# An antibody Fv against a Rhodobacterales aldolase

The target is an aldolase from Rhodobacterales, possibly a single domain of it.

Target sequence: MIHDPPLNAPNGAQVYVLRPRDTLRVDPVPIAQMVDALGEIGAEEAICLKLEDLTRHMRRICDFHNACDFEGLATRARSVVDLGDCIGLPLLAKVARDVVISVRNSDDMAVAATVARLTRIADVALFEVGNMQDQGA

Starting Fv, numbered sequentially along each chain: VH: EVKLDETGGGLVQPGRPMKLSCVASGFIQIGYKHNWVRQSPEKGLEWVAQIRSKPNNYETYYSDSVKGRFTISRDDSKSSVYLQMNNLRAEDMGIYYCTSRISRLDYWGQGTLVTVSA VL: DVVMTQTPLSLPVSLGDQASISCRSSQSFVDKKGRTYLHWYLQKPGQSPKLLIYKVSNRVSGVPDRFSGSGSGTDFTLKISRVEAEDLGVYFCSQAFQFPITFGGGTKLEIK

Folding the sequences together gives this model.
Amino acid sequence: MIHDPPLNAPNGAQVYVLRPRDTLRVDPVPIAQMVDALGEIGAEEAICLKLEDLTRHMRRICDFHNACDFEGLATRARSVVDLGDCIGLPLLAKVARDVVISVRNSDDMAVAATVARLTRIADVALFEVGNMQDQGA
Amino acid sequence: EVKLDETGGGLVQPGRPMKLSCVASGFIQIGYKHNWVRQSPEKGLEWVAQIRSKPNNYETYYSDSVKGRFTISRDDSKSSVYLQMNNLRAEDMGIYYCTSRISRLDYWGQGTLVTVSA
Amino acid sequence: DVVMTQTPLSLPVSLGDQASISCRSSQSFVDKKGRTYLHWYLQKPGQSPKLLIYKVSNRVSGVPDRFSGSGSGTDFTLKISRVEAEDLGVYFCSQAFQFPITFGGGTKLEIK
């Protein structure tokens, strides 16, 4: 699936935009349980706090990776696993778990690859969940 | 701690350009939309420009008062948002805030002052 | 453009008083799910605006329950049941449903 459109040559060749949006499969059960327990507004509040947590965890993951603090990296990746399970995003949880496994295996190339993948999946998760919560300007 | 830090303001002569920068710390911004909002005693708070996230193809939006003169951009690898301002006018004077938003999560910087004076 | 008109422009109060601020829009702005993107901000002296209430009536976490928002259609109200010193500043309403995002002219809450 192609996310970014190519640009054409400067001699006026055709420009096209192909914008298939990647989507994450959402497990609706955790969100439905939040709505049942908290009401729609309370669930929106809880979800927004989880979005804020996700962006902070991802910043810390990047910082710990750059500092070669693999214990800190794994700890924050575990927090993202829990977050993905809590809001019904199993691919986010899986990719975060792959980071934890890569750290446990002391495989530096796998750590870099899985952190990069986690970053891309976290971006899609923020877009999908944010879009569910806010359709304004 | 989440912070947005604007820089680049100052004194500029009418007709001249200026570039504002906003650096975010404490969070990754890839999924956020970003705005510039300015404040003056005469007009109060005035939305200037917005840039959407990468999944929205970095779409940009401008107030009519700045279209064709201002360009918003972002560099997610540097956690930065920019506002290039060309052909500045007296009515562009004010404090410029950078904002970052997902749903009701709404972060504002402390602002940078732009003064336009002959 | 959706014009946001606030009244009053200045609201002098004594501490402990109730305060009421009106915001009227030139048109309604409701999404397909019935959500009204009317927000209230407080700007304390020397600070940037800070979101206080979103979508008409929902307090941001940490905002005291003496703040309440209400309204529908084009007519919205922010009430403060007992004004405290930390509530002083300028209040802005905003619509963030359609471009351009627009703000009211502000209401300065100040001591008599």
């Amino acid at each position: 699936m192609i996310h970014d459109p190519p640009l054409n040559a400067p001699n006026g060749a055709q420009v096209y935009v192909l914008r298939p949006r990647d989507t994450l499969r959402v497990d609706p059960v955790p969100i439905a349980q939040m709505v049942d327990a908290l009401g729609e507004i309370g669930a929106e509040e809880a979800i927004c706090l989880k979005l804020e947590d996700l962006t902070r965890h991802m910043r810390r993951i990047c910082d710990f990776h750059n500092a070669c603090d693999f214990e800190g990296l794994a700890t924050r990746a575990r927090s993202v696993v829990d977050l993905g399970d809590c809001i019904g995003l199993p691919l986010l949880a899986k990719v975060a778990r792959d980071v934890v496994i890569s750290v446990r295996n002391s495989d530096d190339m796998a750590v870099a690859a899985t952190v990069a993948r986690l970053t891309r999946i976290a971006d899609v998760a923020l877009f999908e969940v944010g879009n569910m919560q806010d359709q304004g300007a | 701690e989440v912070k947005l830090d604007e820089t680049g303001g100052g004194l500029v002569q009418p007709g001249r350009p200026m570039k504002l920068s906003c650096v975010a710390s404490g969070f990754i911004q890839i999924g956020y939309k970003h705005n510039w909002v300015r404040q003056s005693p005469e007009k109060g708070l005035e939305w200037v420009a917005q840039i959407r996230s990468k999944p929205n193809n970095y779409e940009t939006y401008y107030s009519d008062s700045v279209k064709g003169r201002f360009t918003i951009s972002r560099d997610d690898s540097k956690s930065s948002v920019y506002l290039q301002m060309n052909n500045l006018r007296a009515e562009d004077m004010g404090i410029y805030y950078c904002t970052s938003r997902i749903s009701r999560l709404d972060y504002w910087g402390q602002g940078t002052l732009v003064t336009v004076s002959a | 453009d959706v014009v946001m008109t606030q009244t009053p422009l200045s609201l002098p109060v004594s501490l402990g008083d109730q305060a009421s601020i009106s915001c009227r829009s030139s048109q309604s702005f409701v999404d397909k799910k019935g959500r009204t993107y009317l927000h209230w901000y407080l700007q304390k002296p020397g600070q940037s605006p800070k979101l206080l209430i979103y979508k008409v009536s929902n307090r941001v976490s940490g905002v005291p329950d003496r703040f309440s928002g209400s309204g529908s259609g084009t007519d919205f109200t922010l009430k403060i049941s007992r004004v405290e010193a930390e509530d002083l500043g300028v209040y802005f309403c905003s619509q963030a449903f359609q471009f351009p995002i627009t703000f009211g002219g502000g209401t300065k809450l100040e001591i008599k």

All structures and outcomes here come from computed predictions of the interface, not from measurements.

## The heavy-chain loops

The first variant changes heavy R to Y at position 52, S to L at 103 and R to N at 104, plus light F to S at 99. On this prediction, binding would be much weaker than for the starting design, which remains the baseline. The variant cannot be placed reliably. In the baseline, heavy R104 forms a salt bridge with target E45, heavy S103 lies against target Q133, and light F99 covers target A137. Losing both a charge pair and a nonpolar surface is a plausible cause.

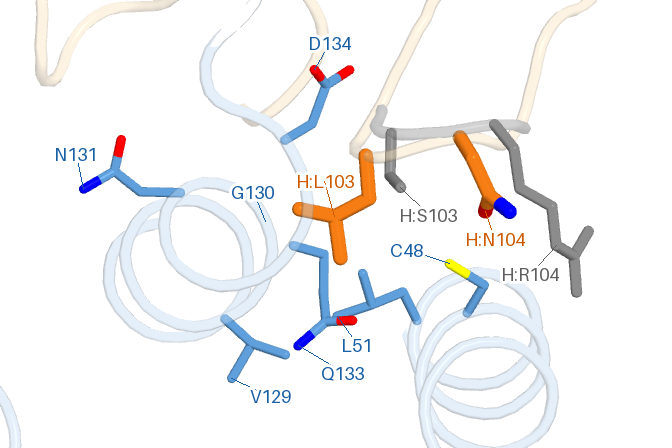
Heavy S to L at 103 and R to N at 104, laid onto the baseline pose near target C48, L51 and Q133, with old side chains gray, new ones orange and target residues blue. Only one of the repeated predictions is pictured each time, with dashes for its possible hydrogen bonds; only those that persist from model to model count as bonds in the text.

Consider heavy F to G at position 27, G to V at 31 and L to Y at 105, with light S to N at 61. Predicted affinity is greatly lowered, and no dependable pose emerges. Glycine removes the ring resting on target T55, while valine may strain the CDR-H1 backbone where it hydrogen-bonds to target D123. Tyrosine may also be too large for the leucine's place against target C48, L51 and E52.

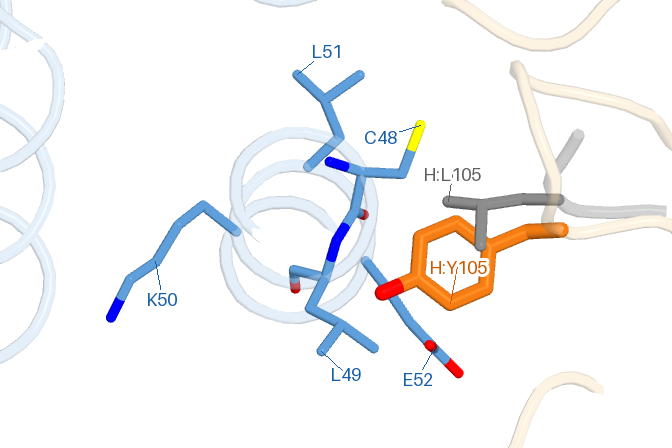
Heavy L to Y at 105, laid onto the baseline pose beside target C48, L51 and E52.

Taken together, heavy S to M at position 53 and N to W at 57 are predicted to bind the target less tightly. The methionine presses on target F127, which serine only grazes, but the tryptophan finds no lasting partner. Meanwhile, heavy I28 loses its backbone hydrogen bond and packing with target T55. The CDR-H2 gain apparently fails to repay this CDR-H1 loss.

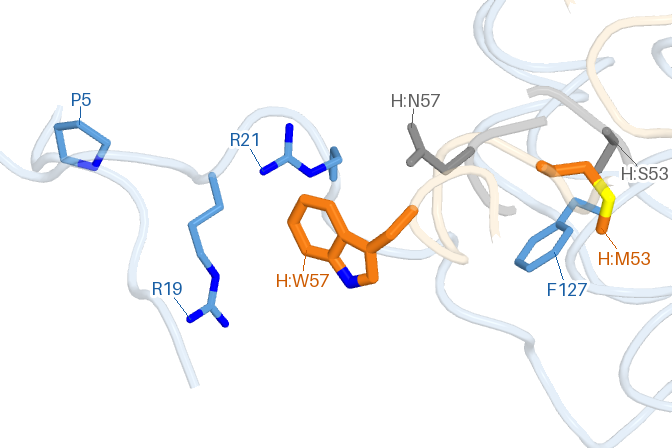
Heavy S to M at 53 and N to W at 57, with target P5, R19, R21 and F127.

For heavy G to R at position 26 and I to L at 102, with light Y to Q at 54, the predicted outcome is a large loss of affinity. The binding geometry becomes uncertain. Heavy position 26 lies near target R56 and R59, which could repel another arginine. Heavy I102 sits against target L126, where even an isomer might fit differently.

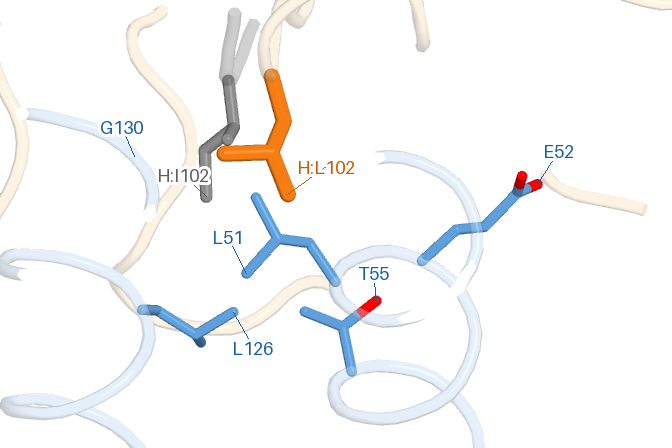
Heavy I to L at 102, laid onto the baseline pose near target L51, T55 and L126.

The variant with heavy L to I at position 105 and light Y to A at 54 is expected to bind worse. Isoleucine, which branches closer to the backbone, keeps target L51 and E52 but misses C48. Alanine gives up the tyrosine's faint contact with target E44 and E45. The pose shifts: heavy F27 moves onto target M58, T119 and L126, and both it and heavy I28 leave target T55.

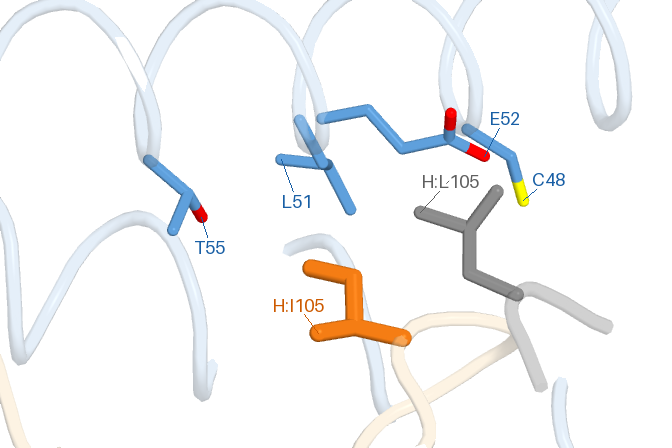
Heavy L to I at 105, with target C48, L51, E52 and T55.

## The light chain and the target's tail

With light R to T at position 35 and Y to T at 37, affinity is estimated to be far lower than the baseline's. No pose is well supported. In CDR-L1, Y37 lies along target D134 to G136 and hydrogen-bonds to the Q135 backbone, while R35 brushes the same stretch. Threonine is probably too short to hold this terminal tail.

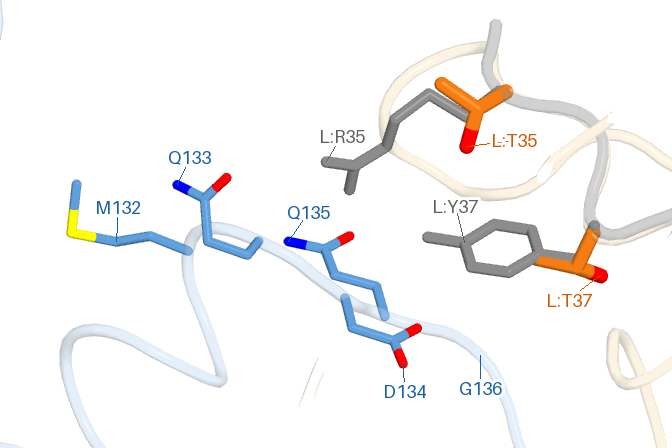
Light R to T at 35 and Y to T at 37, laid onto the baseline pose beside target M132 to G136.

Changing light F to H at position 99 and I to A at 101 would, on this prediction, make binding much weaker. The complex is left unresolved. Both original CDR-L3 side chains enclose target A137, so making one more polar and the other smaller likely spoils a nonpolar seat for its methyl group.

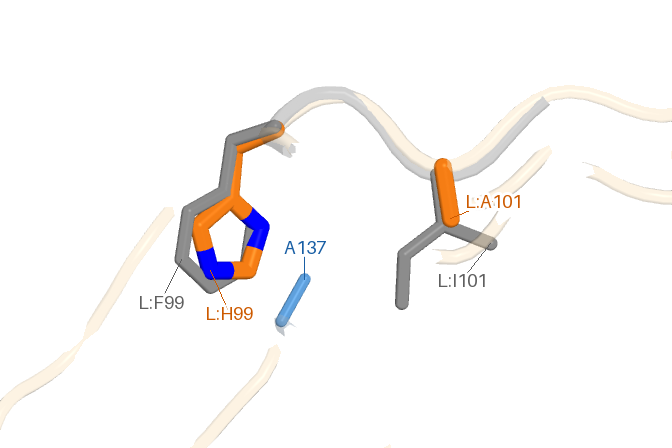
Light F to H at 99 and I to A at 101, laid onto the baseline pose at target A137.

Consider heavy G to D at position 26 and Y to E at 107, with light F to I at 97. Computed affinity falls steeply, and the placement is unreliable. Heavy Y107 hydrogen-bonds to target E52, so glutamate would replace a donor with a like charge. Light F97 binds target A137 through its backbone, making the effect of its replacement harder to judge.

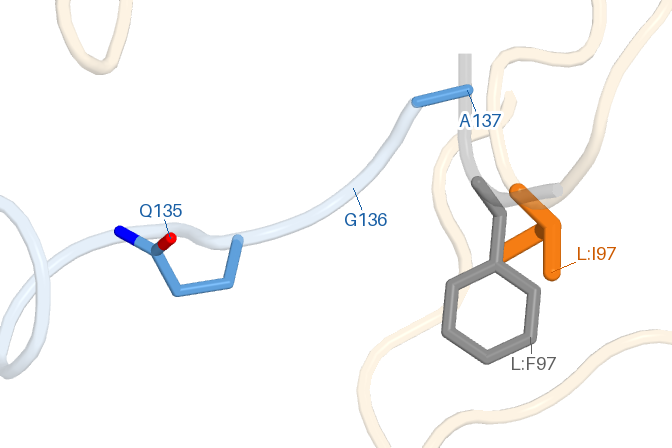
Light F to I at 97, with target Q135, G136 and A137.

## Around the D123 helix and across the interface

Together, heavy I to N at position 30, R to I at 52, K to N at 54 and N to L at 57 are predicted to bind the target more tightly. This variant becomes the baseline. Heavy N30 keeps the isoleucine's contact with target D123 and adds a hydrogen bond, as suits an amide beside a carboxylate. Heavy N54 just reaches target F127, I52 and L57 have no persistent partners, and heavy L105 slips off target C48. The new bond is an attractive explanation, but it is not tested separately.

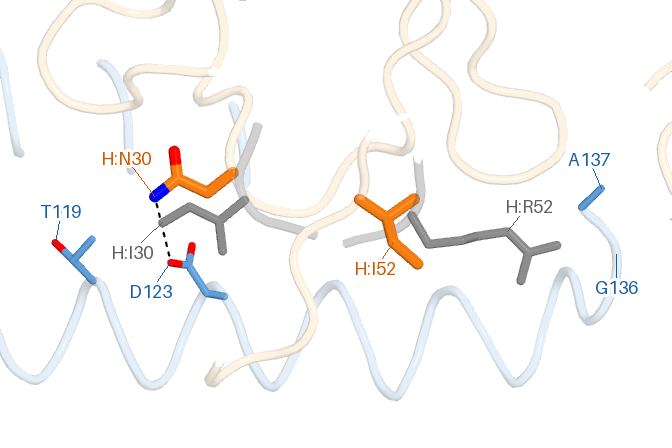
Heavy I to N at 30 and R to I at 52, with target T119, D123, G136 and A137.

For heavy E to I at position 59 and Y to H at 107, with light R to H at 35, the predicted outcome is a major loss of affinity. No trustworthy pose results. Heavy E59 has no regular target partner, but heavy Y107 bonds to target E52, and light R35 now bonds to the backbone of target M132 and Q133. The shorter histidines may reach neither site.

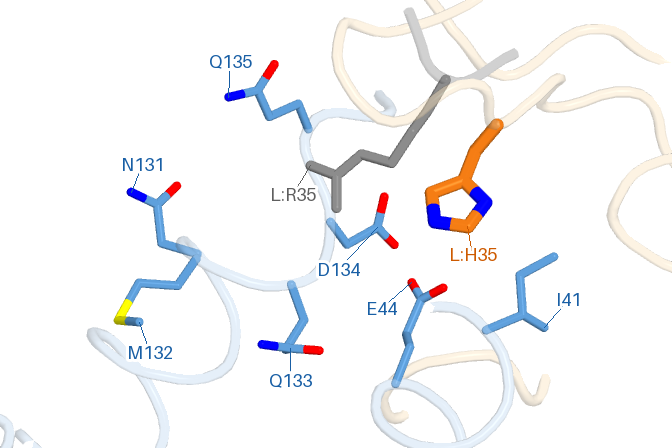
Light R to H at 35, with target E44 and M132 to Q135.

The variant with heavy G to R at position 31 and L to I at 105, plus light R to G at 35 and S to D at 61, is expected to bind far worse. The new arginine reaches target L51 and L126, but the pose moves and the other mutated residues lack stable contacts. Heavy N30 loses target D123, and heavy I28 loses target M58. Glycine cannot supply the bonds of light R35, and aspartate at light 61 may be repelled by target E45.

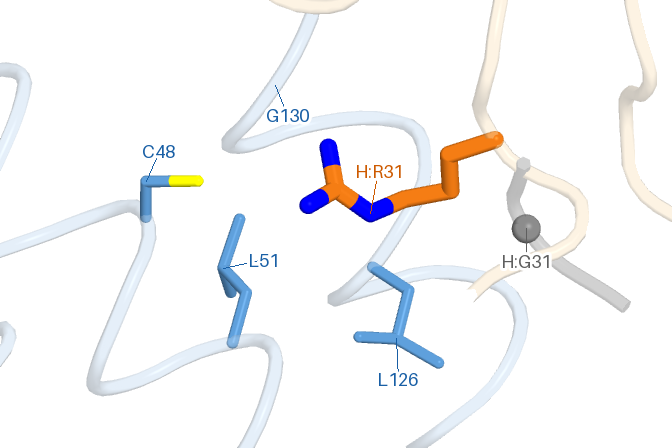
Heavy G to R at 31, with target C48, L51, L126 and G130.

With heavy G to Y at position 26 and P to T at 55, plus light Y to L at 37, estimated affinity is much lower than the baseline's. The model settles on no clear pose. Threonine replaces a rigid proline ring lying against target V124 and F127, and leucine lacks the hydroxyl with which light Y37 can bond to the target Q135 backbone. Either could contribute.

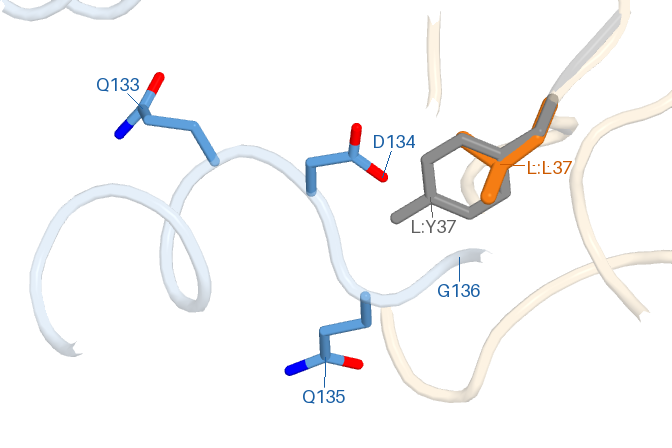
Light Y to L at 37, laid onto the baseline pose beside target Q133 to G136.

On this prediction, heavy G to T at position 31 with light D to E at 31 would make binding far weaker. Threonine gains contact with target L126 and F127, while glutamate loses the aspartate's marginal contact with target Q135. The pose shifts, and CDR-H1 trades partners. Heavy F27 meets target E52 and heavy Q29 meets target T55, but heavy I28, N30 and Y32 stop packing against target M58, D123 and T55, respectively. A side chain at heavy 31 may displace the loop.

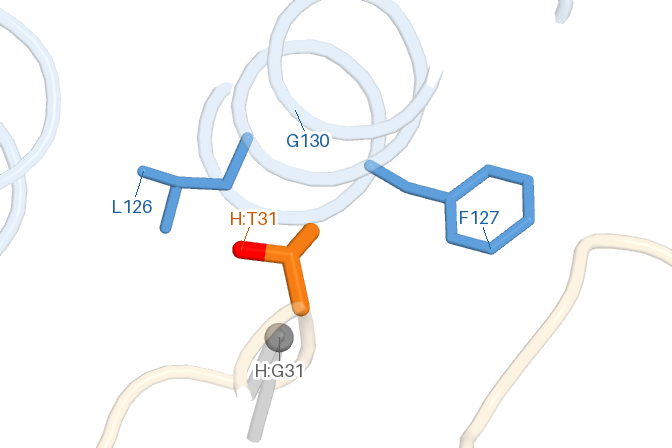
Heavy G to T at 31, with the baseline binder laid onto the new pose near target L126, F127 and G130.

Consider heavy N to L at position 30, Y to F at 32, N to K at 54 and P to G at 55. Predicted affinity is sharply lowered, with no credible pose. The first two mutations remove the groups that hydrogen-bond to target D123 and T55, and glycine removes the proline's packing. The starting design tolerates both a nonpolar residue at heavy 30 and lysine at 54, which makes positions 32 and 55 the likelier causes.

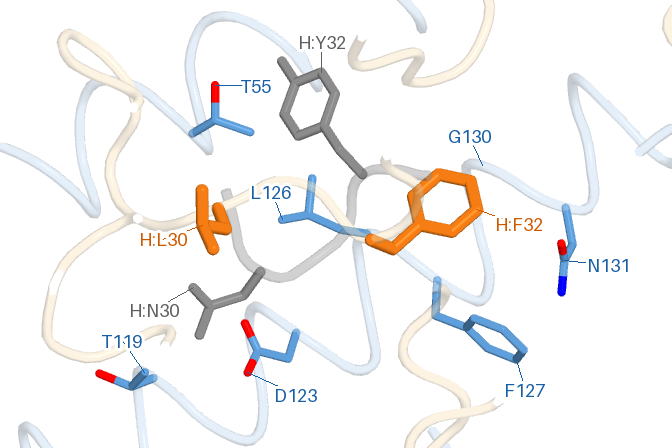
Heavy N to L at 30 and Y to F at 32, laid onto the baseline pose near target T55, D123 and F127.

## The light chain beside E44 and E45

Taken together, heavy N to K at position 56, light N to I at 58 and light F to L at 97 are predicted to bind more tightly, and all are carried forward. The lysine lies against target F127, where its long hydrocarbon stem suits the ring. Light I58 only skims target E44, and light L97 loses the backbone bond to target A137. Elsewhere, heavy R104 gains a salt bridge with target E44, heavy L105 regains target C48, and light Y54 bonds to target D134, although heavy N30 loses its bond to target D123. The benefit may therefore be partly indirect.

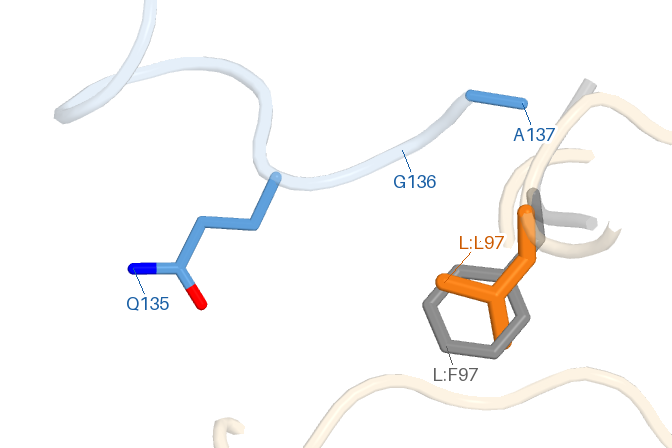
Light F to L at 97, with target Q135, G136 and A137.

For light S to H at position 61 and A to S at 96, the predicted outcome is a gain of affinity, and both mutations are kept. Where serine has no consistent contact, light H61 hydrogen-bonds to target E45 and rests on target L49, using both the polar nitrogen and the flat surface of its ring. Light S96 retains the alanine's backbone bond to target A137. The contacts point to histidine, though the mutations are not separated.

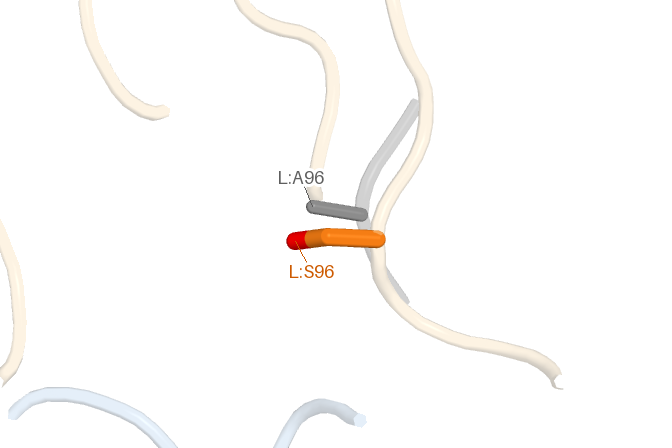
Light A to S at 96, with no target residue close enough to be drawn.

## The complete interface

This last variant is the best overall, with a confidently modelled interface and predicted binding far stronger than at the start.

Final Fv: VH: EVKLDETGGGLVQPGRPMKLSCVASGFIQNGYKHNWVRQSPEKGLEWVAQIISNPKLYETYYSDSVKGRFTISRDDSKSSVYLQMNNLRAEDMGIYYCTSRISRLDYWGQGTLVTVSA VL: DVVMTQTPLSLPVSLGDQASISCRSSQSFVDKKGRTYLHWYLQKPGQSPKLLIYKVSIRVHGVPDRFSGSGSGTDFTLKISRVEAEDLGVYFCSQSLQFPITFGGGTKLEIK

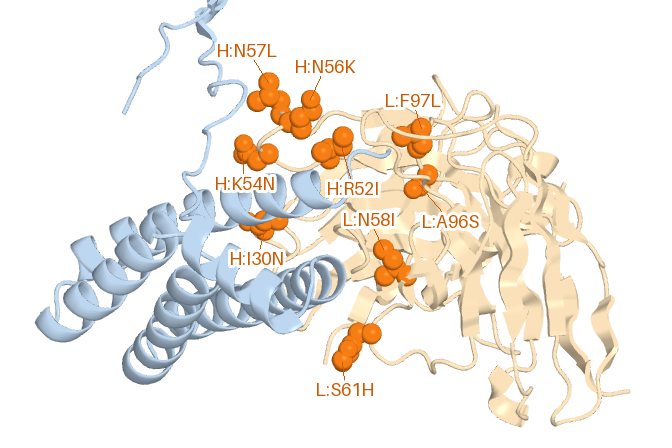
The final complex, with the target pale blue, the binder pale orange and side chains that differ from the start as orange spheres.

Because every variant combines mutations, the preferences of single positions remain inferences. Along the target helix from E44 to M58, the predictions favor cationic or hydrogen-bonding partners for the glutamates: heavy R104 for E44, light H61 for E45 and heavy Y107 for E52. Heavy L105 supplies nonpolar packing against target C48 and L51, while heavy F27, I28 and Y32 hold target T55.

On the helix containing target D123, they favor an amide at heavy 30 for that aspartate, and hydrocarbon surfaces from heavy P55, K56 and I102 for target V124, F127 and L126. The target's tail is best served by side chains that reach its backbone, notably heavy K33 and light R35, Y37 and K55, with nonpolar light F99 and I101 around target A137.

The predictions disfavor acidic residues facing the target's glutamates, shortened side chains along its tail, and replacement of heavy G26 or G31. Above all, they disfavor extra packing that comes at the cost of CDR-H1's existing hold on the target.